Q: What is the target, and where does the binder sit?

A: It is part of human regulator of telomere elongation helicase 1. The site is a largely helical face with a hydrophobic middle and polar edges. All structures and outcomes here are computed, not measured.

Q: The target sequence is: SMGKQGQHAVSAYLADARRALGSAGCSQLLAALTAYKQDDDLDKVLAVLAALTTAKPEDFPLLHRFSMFVRPHHKQRFSQTCTDLTGRPYPGMEPPG

The starting binder, an 87-residue minibinder, is: PSPSEADEETDLLILEAQFGLFLADVGKAAEERRRKEGRLSRRERRRMRREQIKFLKWLRKILASIKDKKKAEKIEREIEKEIEILA

In silico complex, binder last:
Amino acid sequence: SMGKQGQHAVSAYLADARRALGSAGCSQLLAALTAYKQDDDLDKVLAVLAALTTAKPEDFPLLHRFSMFVRPHHKQRFSQTCTDLTGRPYPGMEPPG
Amino acid sequence: PSPSEADEETDLLILEAQFGLFLADVGKAAEERRRKEGRLSRRERRRMRREQIKFLKWLRKILASIKDKKKAEKIEREIEKEIEILA
């Protein structure tokens, strides 16, 4: 289930992130992803995302779509935090069925 | 998929994002330097290049530990090309 569909999703996310967050925001995103990969620290990632993606509701999709980079053991915490940060139910947890 | 396979799929997505963000940052910095007629010293340019290669080699090392080599193949080739360009 990786392959071409996964690469397209990443490319689309990064294009949208660049438009919404600018160069400085994308640099913070790179640092957050690198630290997450290295330290497995979800709280640091969430702090960065909250700062970058929750000032305007139009950027909430960038918060929600970040789920594709969240490791399985963190998915529930990520979903709950997205709900807390946006005041909206997180829509991305349900499997396609 | 097993937890190990799901972790690998996520790690590949993270690597693709890290690489994509790296390419955009490097390209933008290079364009800005060219506009300023390369005001960085030779020593500073060498240091930046070394740091960029080090980061890409670290990504390659992580990618080499991925068990499903078929899924890793495309991004591995792209990283290798970029290392060669910078070397």

How do they meet?

A: Mostly through the binder's first helix, which runs from target Met2 and Phe69 across Leu30 to Ser23.

Q: Does L13F+E16L+L21M reduce the binder's affinity?

A: Yes, predicted affinity drops sharply. The mutant has no reliable pose. Binder Leu13 originally touches target Val10, Met68 and Phe69, Glu16 hydrogen-bonds to target Gln7, and Leu21 sits among target leucines. Leucine at 16 cannot keep that bond, but no swap is isolated.

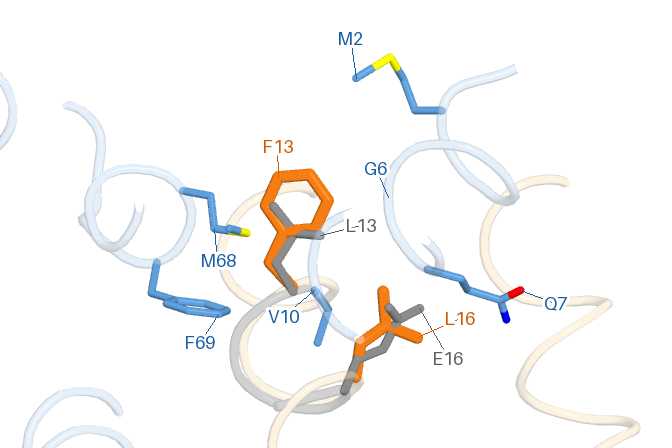
L13F and E16L near target Gln7, Val10 and Phe69, with old side chains gray, new ones orange and target residues blue. These views use one predicted model apiece and draw its polar contacts as dashes; only those that persist from model to model count as bonds in the text.

Q: Does A6L+D7L+L21V+K74E hold the target more firmly than the incumbent, the best design so far?

A: No, far less firmly in the model, with no dependable placement. Valine may be too short for binder Leu21's contacts with target Leu14, Leu29 and Leu30, and K74E replaces a hydrogen-bond donor to target Gln7.

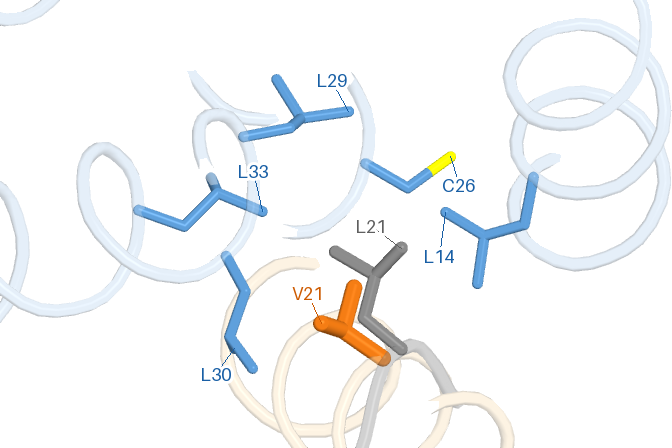
L21V laid onto the earlier pose, near target Leu14, Leu29 and Leu30.

Q: How does L13V+E16Q+K28L compare with the incumbent?

A: Its predicted affinity falls far short. Binder Val13 keeps only target Met68 and Phe69, Gln16 touches target Gln7 without the hydrogen bond, and Leu28 loses target Ser23. Binder Ile62 also leaves target Lys37.

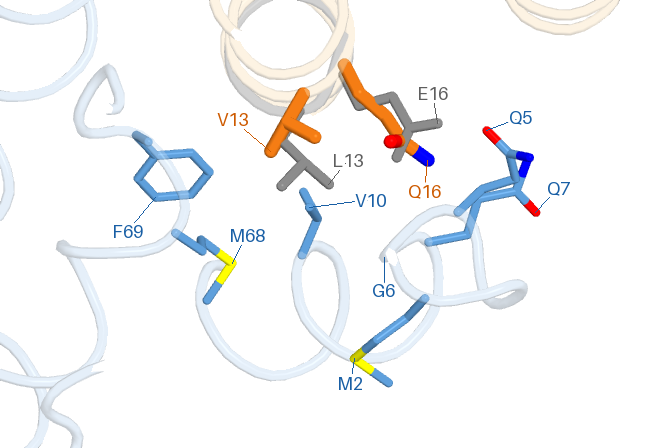
L13V and E16Q near target Gln7, Met68 and Phe69.

Q: Does E16Y+D25N+F55Y weaken the interaction?

A: Yes, the modelled interaction weakens greatly. Binder Tyr16 keeps the bond to target Gln7 and adds Val10, while Tyr55 stays marginal. Binder Asn25 loses aspartate's hydrogen bond to target Ser27, which may contribute.

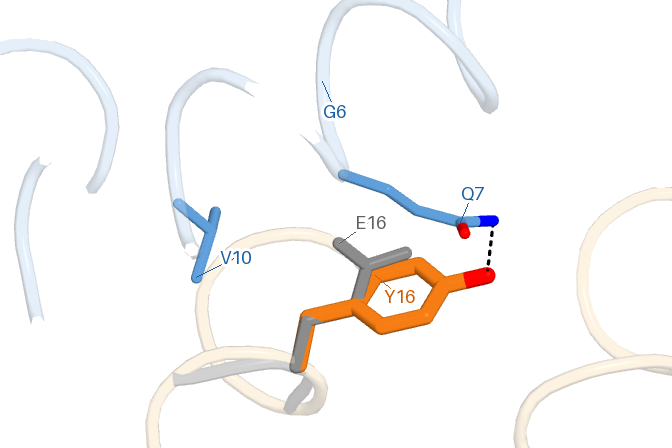
E16Y near target Gly6, Gln7 and Val10.

Q: Does A17E+F22I+K28M+F55Y lower affinity?

A: Yes, predicted affinity falls steeply, and the pose changes. Binder Ala17 rests on target Phe69, whereas Glu17 forms a salt bridge with target Arg18. A larger, charged group may not suit the original spot. Binder Ile22 and Met28 make no lasting contact.

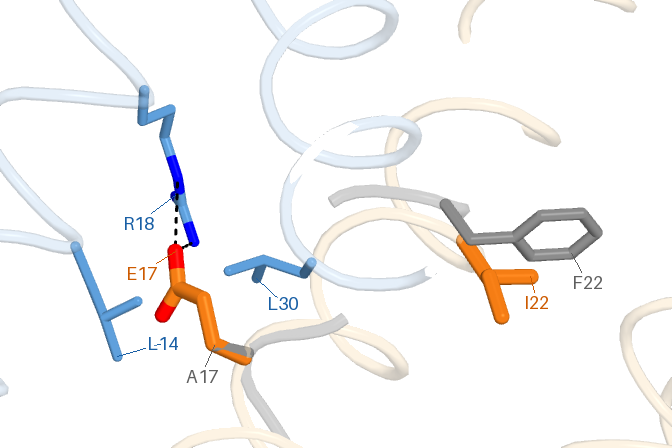
A17E and F22I near target Leu14, Arg18 and Leu30, with the old binder laid onto the new pose.

Q: Is the target held more firmly with E9R+L13F+I62H?

A: No, much less firmly, the model predicts. The binder shifts, putting its Phe13 among target Leu14, Leu30 and Leu33, perhaps because the ring fits leucine's place poorly. Binder Arg9 bonds to target Met68's backbone, but His62 loses target Lys37.

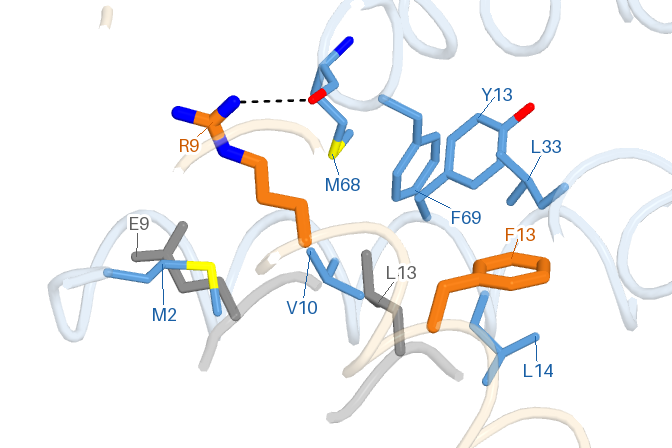
L13F and E9R near target Leu14, Leu33 and Met68, with the old binder laid onto the new pose.

Q: How does L13R+A24Q+F55L measure up?

A: It falls short in predicted affinity. Binder Arg13 and Gln24 gain hydrogen bonds to the backbones of target Met68 and Leu14, respectively. However, Arg13 loses target Met2 and Gly6, and its charge may be costly among nonpolar neighbors.

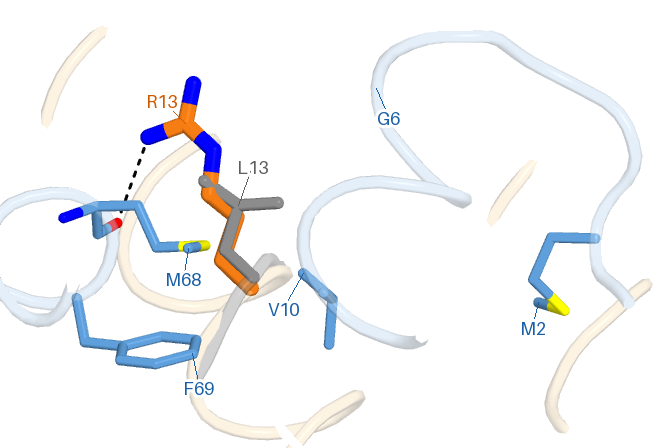
L13R near target Val10, Met68 and Phe69.

Q: Does T10L+I14M+I62D loosen the interaction?

A: Yes, greatly, in a prediction that settles on no pose. Binder Thr10 normally meets target Phe69 and Arg71, and Ile14 meets target Leu33, Tyr36, Lys37 and Phe69. Their compact, branched shapes may matter.

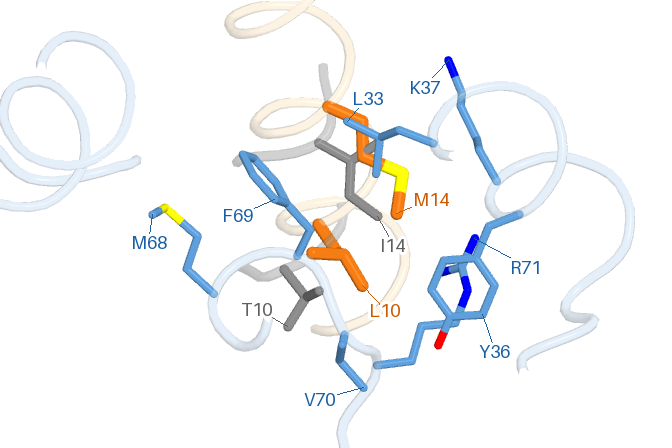
I14M and T10L near target Leu33, Tyr36, Phe69 and Arg71.

Q: Does D11Q+E16Q+F22K+D25L reduce affinity?

A: Yes, expected affinity plunges, and the placement is uncertain. Neutral glutamine cannot keep binder Asp11's salt bridges to target Lys37 and Arg71, nor leucine binder Asp25's bond to target Ser27.

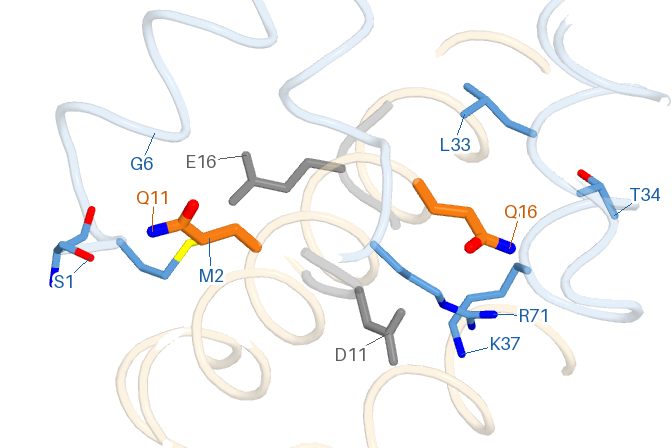
E16Q and D11Q laid onto the earlier pose, near target Met2, Lys37 and Arg71.

Q: Does S2G+L13A+E51K grip more firmly than the incumbent?

A: No, the predicted grip is far weaker, without a trustworthy pose. Only binder Leu13 has steady contacts to lose, but the two other swaps could act indirectly.

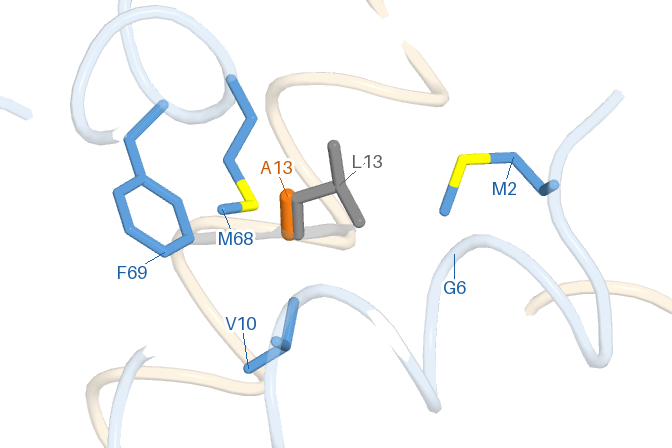
L13A laid onto the earlier pose, near target Val10, Met68 and Phe69.

Q: How does L13K+K71L+K74T compare?

A: Its computed affinity falls well short, and no convincing pose emerges. The mutant puts charge at binder position 13, beside nonpolar target residues, and replaces the binder lysines touching target Met2 and Gln7.

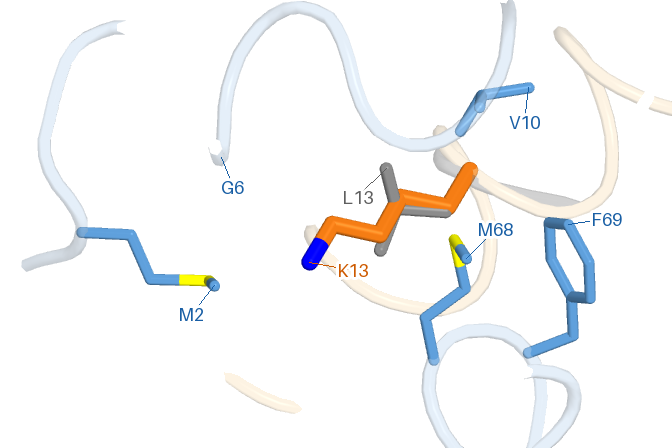
L13K near target Met2, Val10 and Phe69.

Q: Does L13A+D25L+K28S weaken the interaction?

A: No, the predicted interaction tightens, making this the incumbent. Binder Ala13 touches only target Phe69, and Ser28 has no stable contact. Binder Leu25 trades a hydrogen bond for packing against target Ser23, Cys26 and Ser27, plausibly extending the nonpolar interface. L13A and D25L each appear in a much weaker mutant above, so the combination seems to matter.

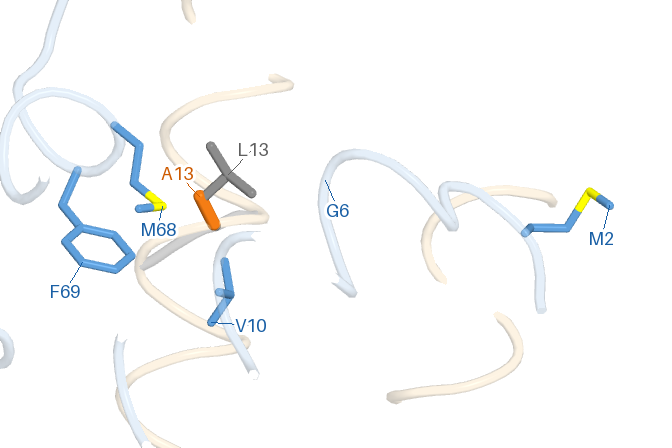
L13A near target Val10, Met68 and Phe69.

Q: From there, does L21M+L25Y+W58F reduce affinity?

A: Yes, predicted affinity drops heavily, leaving no clear pose. Both binder leucines beside target Cys26 change shape, and the binder's Trp58, which touches target Thr34, Lys37 and Gln38, shrinks. Any of these could spoil the fit.

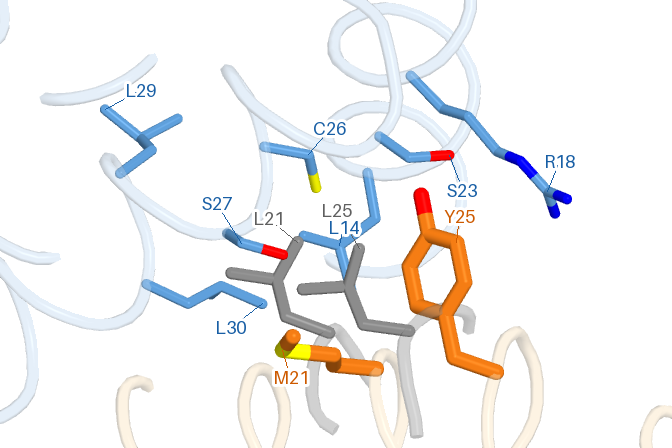
L21M and L25Y near target Leu14, Cys26 and Leu30.

Q: Does L12E+E16M+A24M+E73D bind more firmly than the incumbent?

A: Yes, more firmly by prediction, and it takes over. Binder position 12, previously free, now touches target Ser1 and bonds to Met2's backbone. Flexible methionines broaden the packing, which probably helps: binder position 16 adds target Met2 and Gln7 to Val10, and position 24 adds target Leu14 to Arg18. Asp73 stays clear of the target. Binder Glu31 gains a salt bridge to target Arg18, Asp11 loses its bridge to target Lys37, and Trp58 moves toward target Ser27.

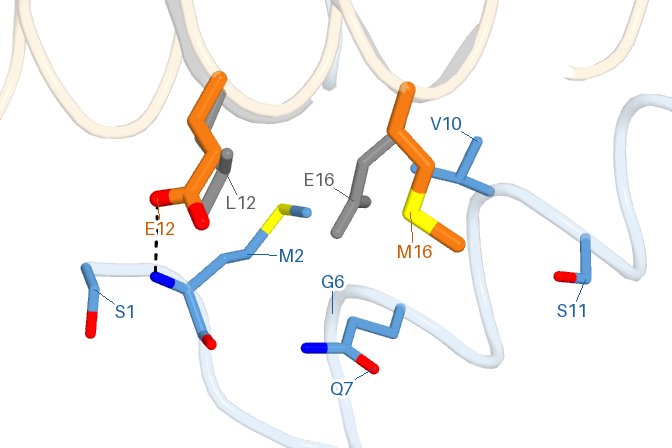
E16M and L12E near target Ser1, Met2, Gln7 and Val10.

Q: How does S2G+K54E+I66L compare with that design?

A: It falls far short in predicted affinity. None of these positions steadily touches the target before or after, so contacts offer no explanation.

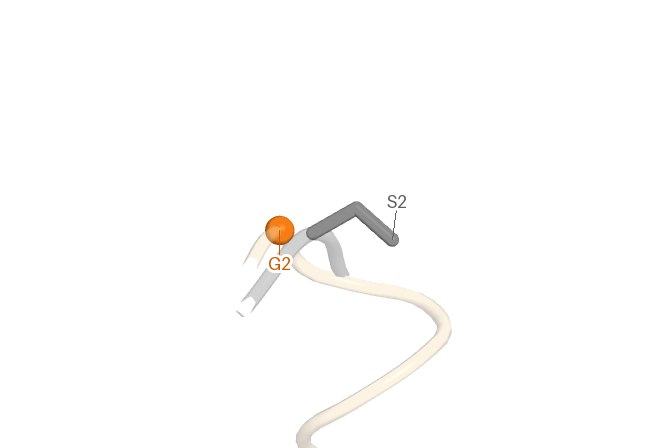
S2G, with no target residue close enough to draw.

Q: Does E9S+Q18E+S65R weaken the interaction?

A: Yes, it weakens in the model. Binder Glu18 keeps glutamine's contacts with target Leu30 and Thr34 and adds a salt bridge to target Lys37, while the other positions remain peripheral. Charge beside Leu30 might be costly, but the cause is unclear.

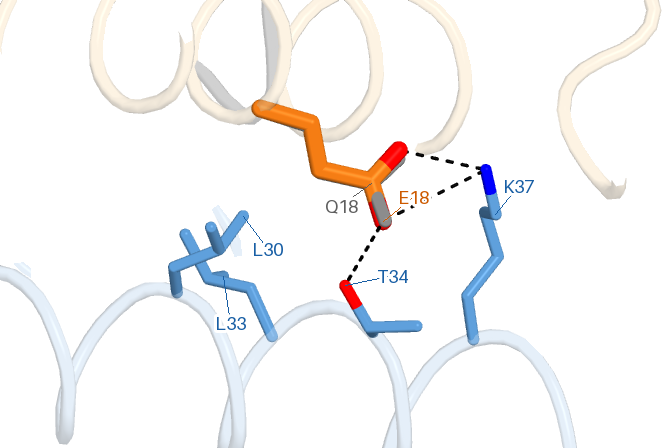
Q18E near target Leu30, Thr34 and Lys37.

Q: Does A29L+S65T+E78M reduce affinity?

A: No, predicted affinity rises, and this mutant becomes the incumbent. Binder position 65 still only grazes target Thr34 and Gln38, and the other two make no persistent contact. An effect on the binder's own fold is possible, but unproven.

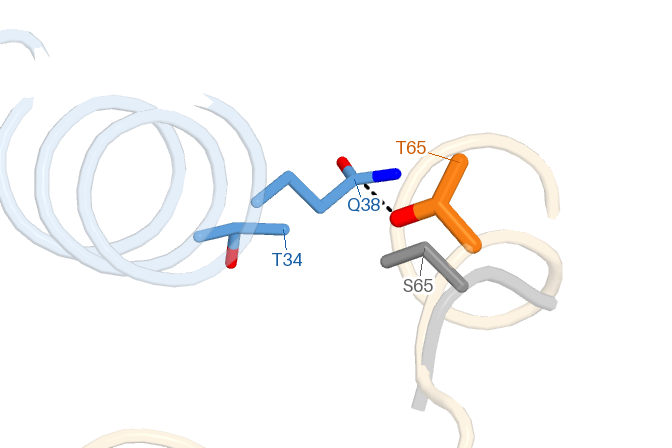
S65T near target Thr34 and Gln38.

Q: Does T10K+I14R+Q18I hold the target more firmly?

A: No, far less firmly as modelled, with no credible pose. Positive charges replace binder Thr10 and Ile14 near target Arg71 and Lys37, inviting repulsion. Isoleucine also cannot make binder Gln18's hydrogen bond to target Thr34.

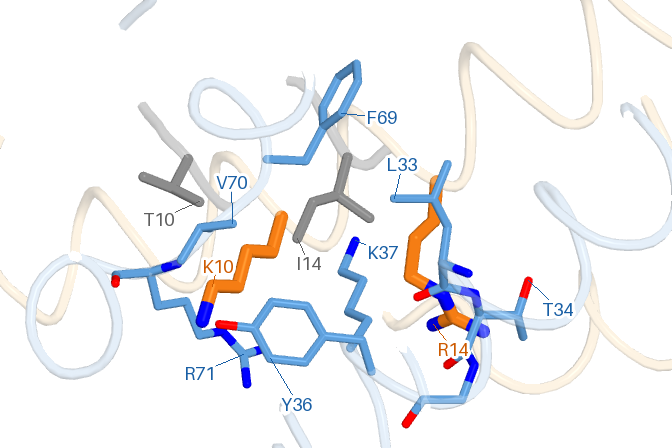
I14R and T10K laid onto the earlier pose, near target Lys37, Phe69 and Arg71.

Q: Which design is best overall?

A: The one carrying L13A+D25L+K28S, L12E+E16M+A24M+E73D and A29L+S65T+E78M. It is predicted to bind far better than the start, with a confidently modelled interface.

Its sequence is: PSPSEADEETDEAILMAQFGLFLMLVGSLAEERRRKEGRLSRRERRRMRREQIKFLKWLRKILATIKDKKKADKIERMIEKEIEILA

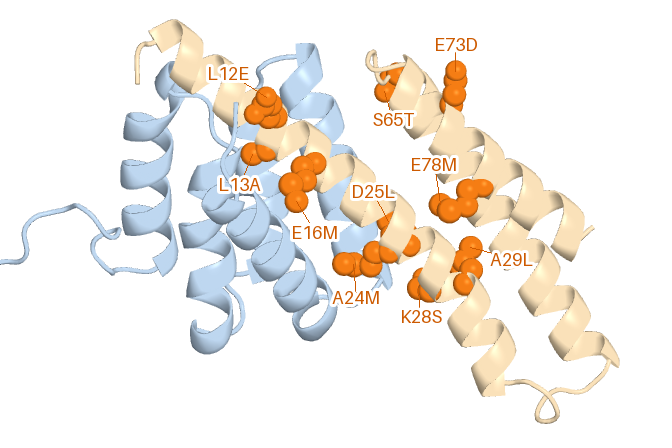
The final complex, with the target pale blue, the binder pale orange and side chains that differ from the start as orange spheres.

Q: What does this target want from a binder?

A: The predictions favor a helix with a long nonpolar stripe. Compact binder residues Thr10, Ala13, Ile14 and Ala17 surround target Phe69. Binder Leu21 and Leu25 cover the patch around target Cys26 and Leu30, with Met16 reaching target Val10 and Met24 reaching target Leu14. Binder Phe55, Trp58 and Ile62 add packing from the second helix.

Polar groups line the edges: binder Asp11 and Glu31 pair with target Arg71 and Arg18, while binder Glu12, Gln18 and Ser28 hydrogen-bond to target Met2's backbone, Thr34 and Ser23, respectively.

The predictions disfavor mutants with charge at binder positions 10, 13, 14, 17 or 18, an aromatic ring at 13 or 25, or a replacement for Leu21. Every swap comes with others, so these preferences are inferences, and an extra hydrogen bond or salt bridge does not guarantee better predicted binding.